# Designing a minibinder for a metagenomic tail protein

The target is a tail protein from metagenomes, possibly a single domain of it.

Target sequence: MAIGLESRNCVDYATLAVSSTAVGLDSASPTLTAGHTVKRAIITVETDSVRFRMDGTDPTGSEGQLLYKDDVLDFTDANYESVLKAIKFIRVTTDAALKIHYLD

Starting binder: SIEERFRELERLAAEGMEVAREGYERATEDLKRASFESIIQAFERVAELAAEGAEEESPEAAFEDYRDRVDQLMERTRELMQ

Co-folded model of the target and the binder:
Amino acid sequence: MAIGLESRNCVDYATLAVSSTAVGLDSASPTLTAGHTVKRAIITVETDSVRFRMDGTDPTGSEGQLLYKDDVLDFTDANYESVLKAIKFIRVTTDAALKIHYLD
Amino acid sequence: SIEERFRELERLAAEGMEVAREGYERATEDLKRASFESIIQAFERVAELAAEGAEEESPEAAFEDYRDRVDQLMERTRELMQ
Repeated sequence: MAIGLESRNCVDYATLAVSSTAVGLDSASPTLTAGHTVKRAIITVETDSVRFRMDGTDPTGSEGQLLYKDDVLDFTDANYESVLKAIKFIRVTTDAALKIHYLD
Repeated sequence: SIEERFRELERLAAEGMEVAREGYERATEDLKRASFESIIQAFERVAELAAEGAEEESPEAAFEDYRDRVDQLMERTRELMQ
């Protein structure tokens, strides 16, 4: 038996400011832009709510899946590199921040 | 009672979560699988909130909020299943 634990290392950490213009993870993380292999991201929402979309279309304050302050988004069960490159976030009401751990 | 309403909402969120898990298991595209996974996590979060909802400062307002979240997640799940 492998130990049954995911053998992943944290390869980067970033803070992403989320305001009135949709932003992707690549704008705050050189790991994604430097061609590193990132298989998982653990994202915590701080300050206020955000909306996100993963389909390549920018979210708006009314279009996209809603995440609340202190929510965690964790894509655990698949290699989501293309999703992580496509995902974008925008504020709902007031500016927010994402704290992101990237794992291999 | 408000406590009973929150327990019913918790059950509905769990049912929605099961449907979303079926969608995850059937999906073959990474985007669709990620979409179902994010919905599952949202159902888990609202179920947790519902479990403690009767202890909120305004339980009636919290119930309406959490019910609306469950309703939206259910609708999104159905759309994604198609």

All structures and binding effects described here come from computer prediction, not laboratory measurement.

## The binder's second and third helices

What happens when Asp65 to Ser removes a negative charge from helix 3?

Prediction: The edit is predicted to be harmless. The model cannot place the starting binder reliably, and the serine finds no lasting partner on the target. The starting design remains the template, the best so far, on which each new design is built.

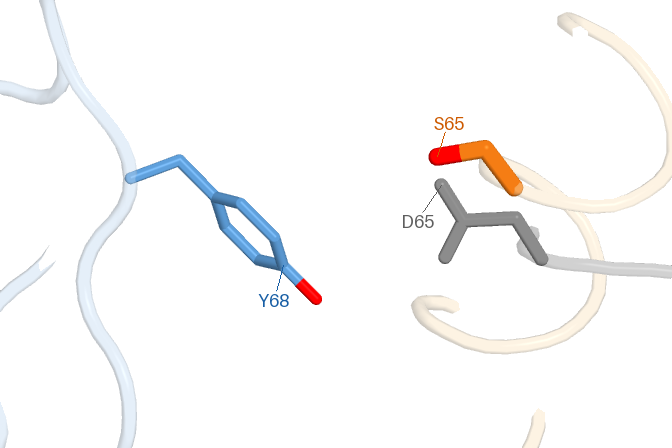
Binder edit Asp65 to Ser near target Tyr68, with the old side chain gray, the new one orange and target residues blue, as in all close-ups. The close-ups each come from a single predicted structure, whose polar contacts are dashed; the text goes by what most predictions agree on, which may be fewer bonds.

Does Leu31 to Met, in helix 2, make a difference?

Prediction: Predicted affinity is about the same. One hydrophobic side chain replaces another, and the binder's position stays uncertain. Leu31 is retained.

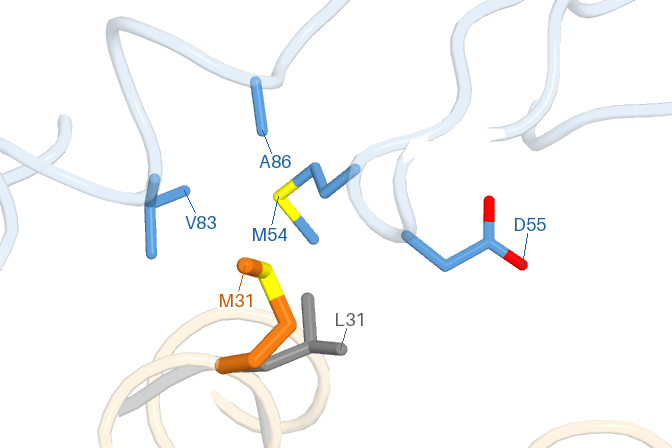
Leu31 to Met, with target Met54, Asp55, Val83 and Ala86.

How does Arg69 to Leu, in helix 3, fare?

Prediction: This design is inferior by the score and is dropped. It trades a positive charge for a hydrophobic group, but neither version docks reliably, so contacts cannot explain the decline.

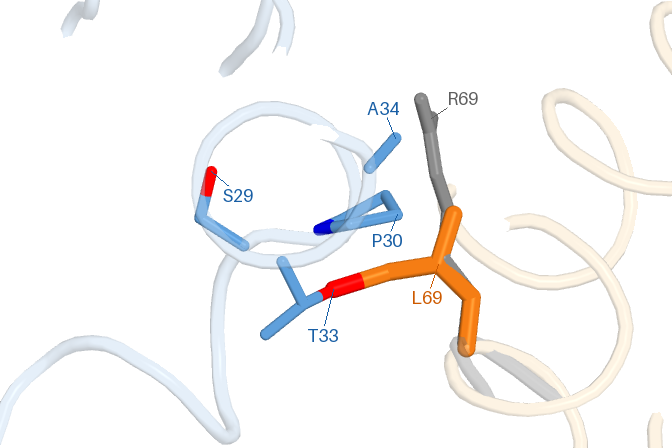
Arg69 to Leu, with the old binder overlaid on the new pose, near target Ser29, Pro30, Thr33 and Ala34.

What about Ser38 to Leu and Ala42 to Gln in helix 2, together with Arg76 to Asn in helix 3?

Prediction: The combination is predicted to bind worse. Placement is still uncertain, and no single edit can be blamed. The template is unchanged.

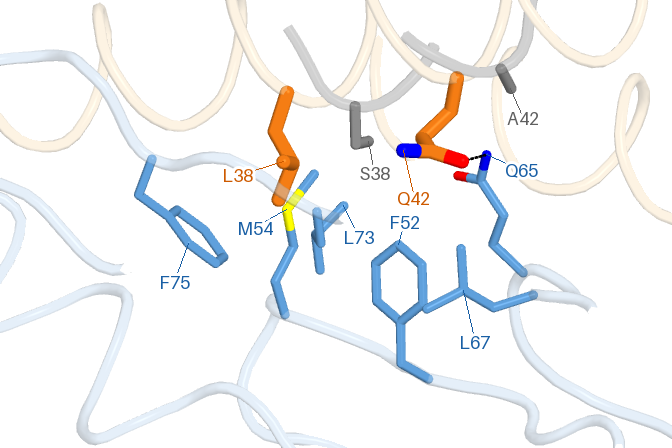
Ser38 to Leu and Ala42 to Gln, with target Phe52, Met54, Gln65, Leu67, Leu73 and Phe75.

## Along helix 2

What is the effect of Ala34 to Lys?

Prediction: Predicted affinity is lower, so Ala34 stays. A long, charged side chain replaces a tiny one, but there is no dependable pose to show why that hurts.

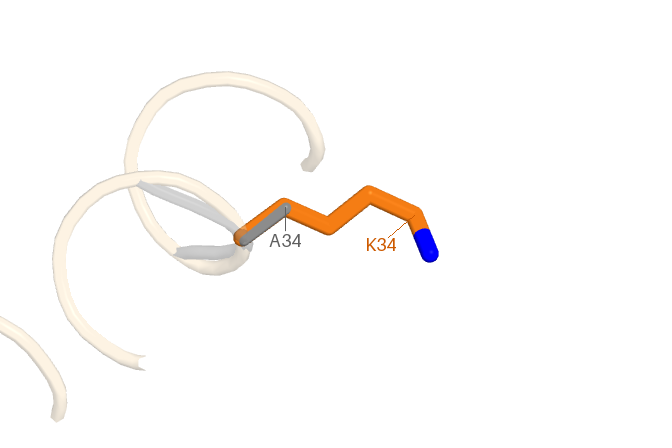
Ala34 to Lys, with the old binder overlaid on the new pose and no target residue near enough to draw.

How does Leu31 to Val compare?

Prediction: The design is about level by the score. The shorter valine rests against the target's loop residues Met54 and Asp55, yet this contact brings no advantage, and the template keeps its leucine.

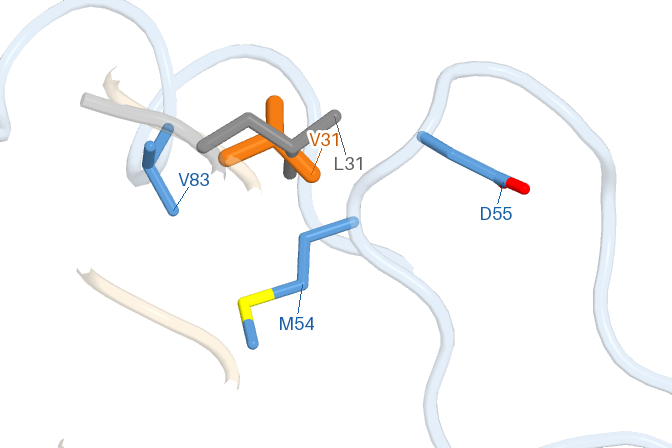
Leu31 to Val, with target Met54, Asp55 and Val83.

What does Ser35 to Tyr do?

Prediction: The edit is predicted to be helpful. With serine, the binder has no settled position. Tyrosine lies against the target's Met54 and hydrogen bonds to that residue's backbone. A broad ring tipped with a hydroxyl plausibly suits a spot where a hydrophobic side chain sits beside available backbone. This design becomes the template.

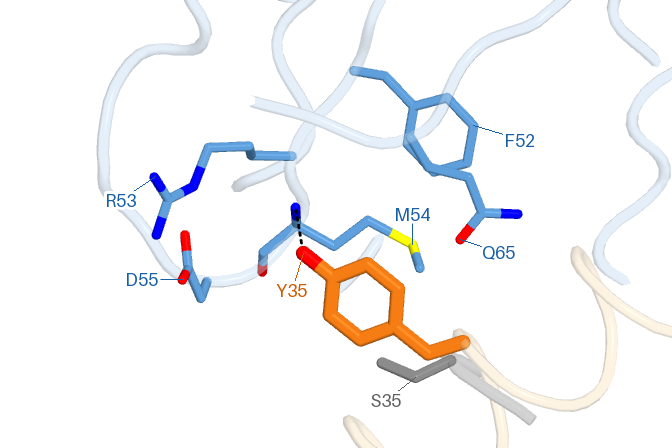
Ser35 to Tyr, with target Phe52, Arg53, Met54, Asp55 and Gln65.

What follows from combining Arg33 to Ser, Glu37 to Asp and Ala42 to Gln?

Prediction: The design is superior by the score and becomes the template. The shortened side chains give up contacts. Arg33 has a salt bridge to target Asp77 and a backbone hydrogen bond to target Tyr80, whereas Ser33 only grazes Tyr80. Glu37 hydrogen bonds to target Thr76 and Tyr80 and leans on the latter, whereas Asp37 only brushes target Asp74 and Tyr80.

In contrast, Gln42 hydrogen bonds to target Gln65 and the Leu66 backbone and lies against Leu67, where alanine has no persistent contact. Binder Tyr35, Ser38 and Ile39 also settle against target Phe52, Leu73 and Gln65, respectively, while binder Arg45 loses its salt bridge to target Asp71. This design alone cannot apportion the credit.

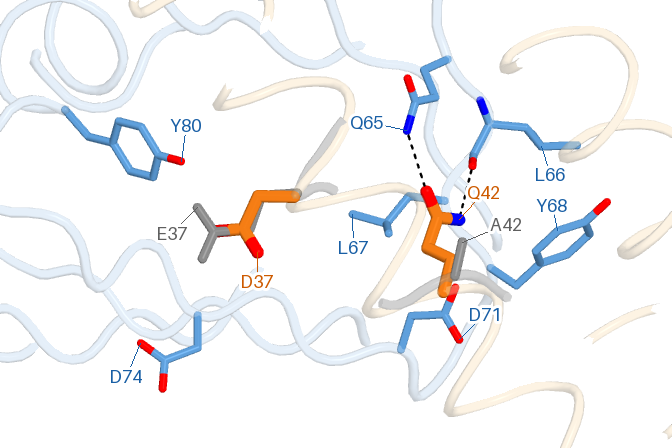
Glu37 to Asp and Ala42 to Gln, with target Gln65, Leu66, Leu67, Asp74 and Tyr80.

## Around the target's Gln65 and Met54

What does Arg76 to Asn, in helix 3, do by itself?

Prediction: It is predicted to destabilize the complex greatly and is discarded. Arg76 lies along the target's Gln65 and hydrogen bonds to it, while asparagine, probably too short, hardly reaches it. Binder Ser33 gains a backbone hydrogen bond to target Tyr80, but binder Tyr35 parts from target Phe52, Ile39 from target Gln65, and Gln42 from the target's Leu66 backbone. The arginine thus seems to help seat helix 2 as well.

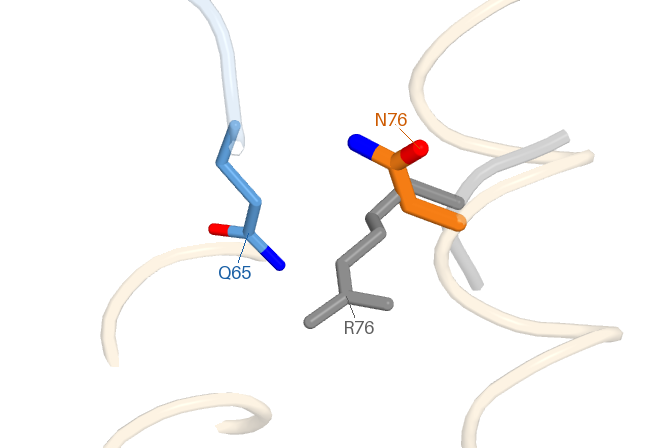
Arg76 to Asn, with target Gln65.

And what of the reversal Gln42 to Ala?

Prediction: Predicted affinity is much lower. Alanine loses the hydrogen bonds to target Gln65 and Leu66 and the contact with Leu67. Binder Tyr35, Ser38 and Ile39 also lose the contacts they gained alongside the glutamine, and the return of the salt bridge from binder Arg45 to target Asp71 does not compensate. This isolates Gln42 as important in the template, likely because its amide can both donate and accept hydrogen bonds at the target's strand. It stays.

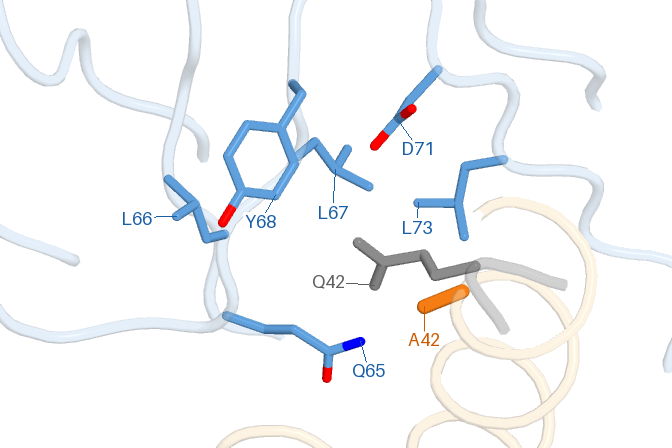
Gln42 to Ala, with target Gln65, Leu66, Leu67, Tyr68, Asp71 and Leu73.

How do Asp30 to Glu, Ala34 to Asn and Ile39 to Ala fare together in helix 2?

Prediction: The design is far inferior by the score and is set aside. In the template, Asp30 skims target Asn79 and Tyr80, Ala34 nestles among target Met54, Tyr80 and Val83, and Ile39 meets target Gln65. The variant can no longer be placed reliably. A larger, polar residue may fit poorly in the hydrophobic spot at position 34, consistent with the lysine result, but the other edits could also be responsible.

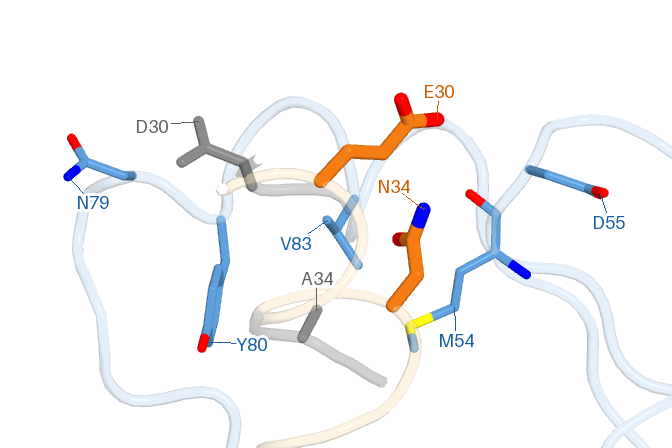
Ala34 to Asn and Asp30 to Glu, overlaid on the template's pose, with target Met54, Asn79, Tyr80 and Val83.

What results from Leu31 to Thr, Tyr35 to Lys and Ile39 to Thr in the same helix?

Prediction: The binder is predicted to bind much worse, and none of these edits is kept. In the template, Leu31 covers target Met54 and Asp55, Tyr35 engages target Phe52 and Met54, and Ile39 touches target Gln65. With polar replacements, the pose becomes uncertain. Loss of hydrophobic surface is a likely cause, though each edit's share is unknown.

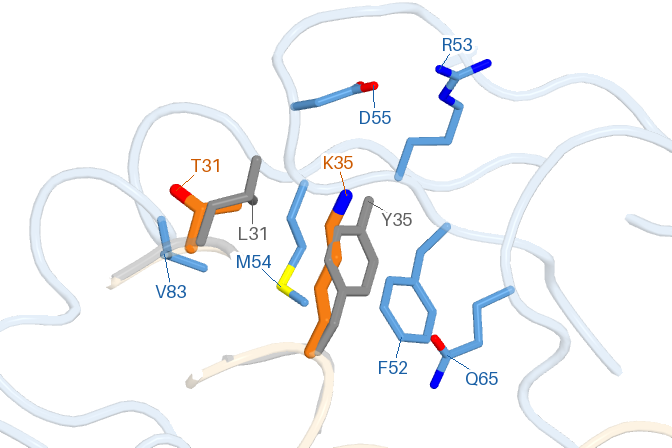
Tyr35 to Lys and Leu31 to Thr, overlaid on the template's pose, with target Phe52, Met54, Asp55 and Val83.

## Helix 3 and the neighboring face of helix 2

What does Gln72 to His change in helix 3?

Prediction: The edit is predicted to stabilize the complex greatly. Glutamine makes only glancing contact with the target's Tyr68. Histidine sits against target Gln65 and Leu66 and hydrogen bonds to the Leu66 backbone, while binder Ser33 gains a backbone hydrogen bond to target Tyr80. A flat, rigid ring with polar nitrogens probably suits this strand by offering close contact and hydrogen bonding together. This design is the new template.

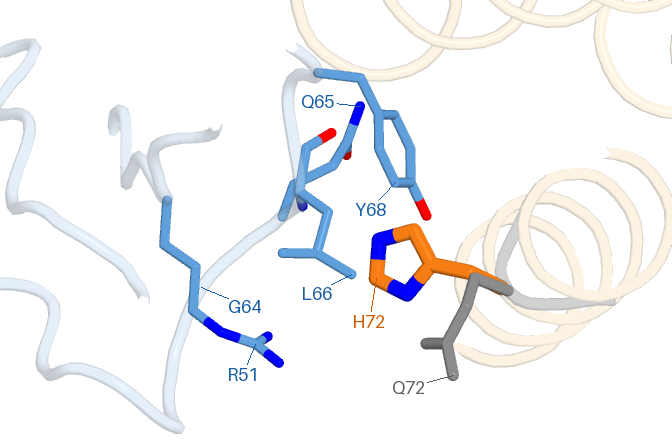
Gln72 to His, with target Arg51, Gly64, Gln65, Leu66 and Tyr68.

What is the effect of Tyr35 to Asn, in helix 2?

Prediction: It is predicted to be very harmful, so Tyr35 remains. Tyrosine contacts target Phe52 and Met54 and hydrogen bonds to the Met54 backbone, whereas with asparagine the model loses confidence in the placement. Serine and asparagine can both form hydrogen bonds, so the ring's reach and hydrophobic surface are probably what they lack.

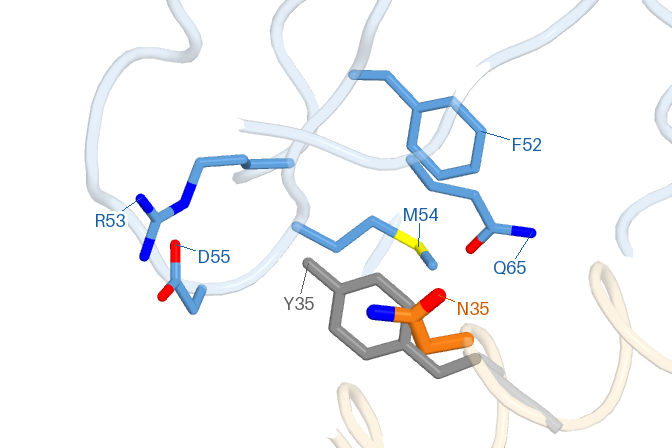
Tyr35 to Asn, with target Phe52, Arg53, Met54, Asp55 and Gln65.

How does Arg69 to Met, in helix 3, turn out?

Prediction: Predicted affinity is far lower, and the edit is dropped. Arg69 lies against target Tyr68 and forms a salt bridge with target Asp71. Methionine keeps a long, flexible chain but no charge, and the design has no dependable pose. Since leucine also fares worse here, the positive charge probably matters.

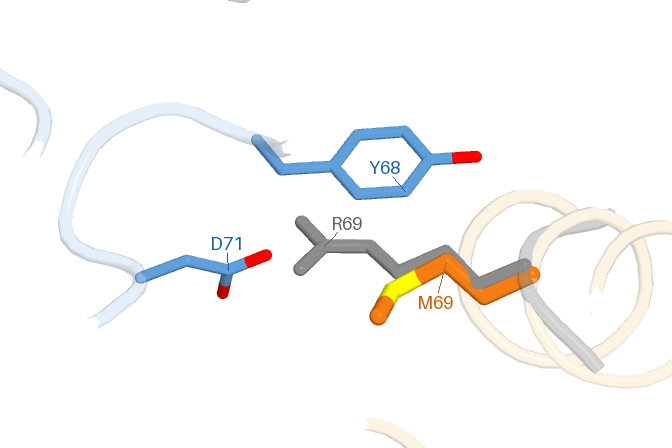
Arg69 to Met, overlaid on the template's pose, with target Tyr68 and Asp71.

Does Asp68 to Glu, next door in helix 3, matter?

Prediction: The design is inferior by the score, so Asp68 stays. Both acidic side chains only brush the target's Tyr68, and the contacts do not account for the difference.

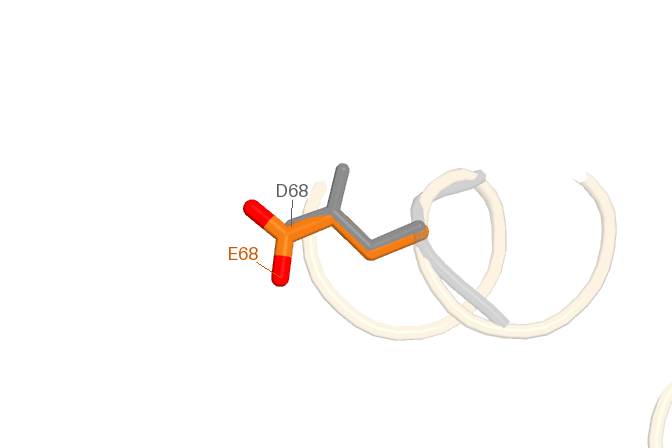
Asp68 to Glu, with no target residue near enough to draw.

## What the target asks of a binder

The best design carries Arg33 to Ser, Ser35 to Tyr, Glu37 to Asp, Ala42 to Gln and Gln72 to His. It is predicted to bind far better than the start, with a confidently modelled interface.

Final binder: SIEERFRELERLAAEGMEVAREGYERATEDLKSAYFDSIIQQFERVAELAAEGAEEESPEAAFEDYRDRVDHLMERTRELMQ

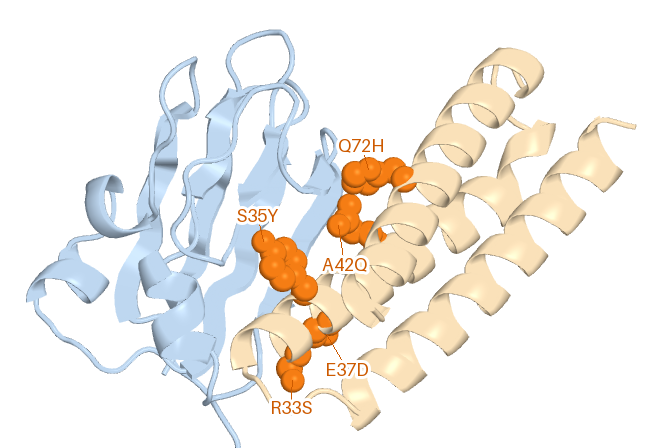
The final complex, with the target pale blue, the binder pale orange and side chains that differ from the start as orange spheres.

Around the target's Met54, the predictions favor largely hydrophobic contact from helix 2: Leu31 against the loop, a small Ala34 beside target Tyr80 and Val83, and an aromatic Tyr35 that reaches both target Phe52 and the Met54 backbone.

Along the target's strand from Gln65 to Leu67, they favor hydrogen-bonding side chains with enough reach, namely binder Gln42, His72 and Arg76. Nearby, binder Arg69 supplies a positive charge for target Asp71. Binder Ser38 and Gln41 add contact with target Leu73 and hydrogen bonds to target Gln65 and the Asp74 backbone, respectively, while binder Asp30 and Ser33 meet target Asn79 and Tyr80. None of these supporting positions is tested alone.

The predictions argue against small polar residues at binder position 35, shortening Gln42 or Arg76, replacing Arg69 with a hydrophobic residue and lengthening Asp68. More tentatively, they disfavor larger polar residues at position 34.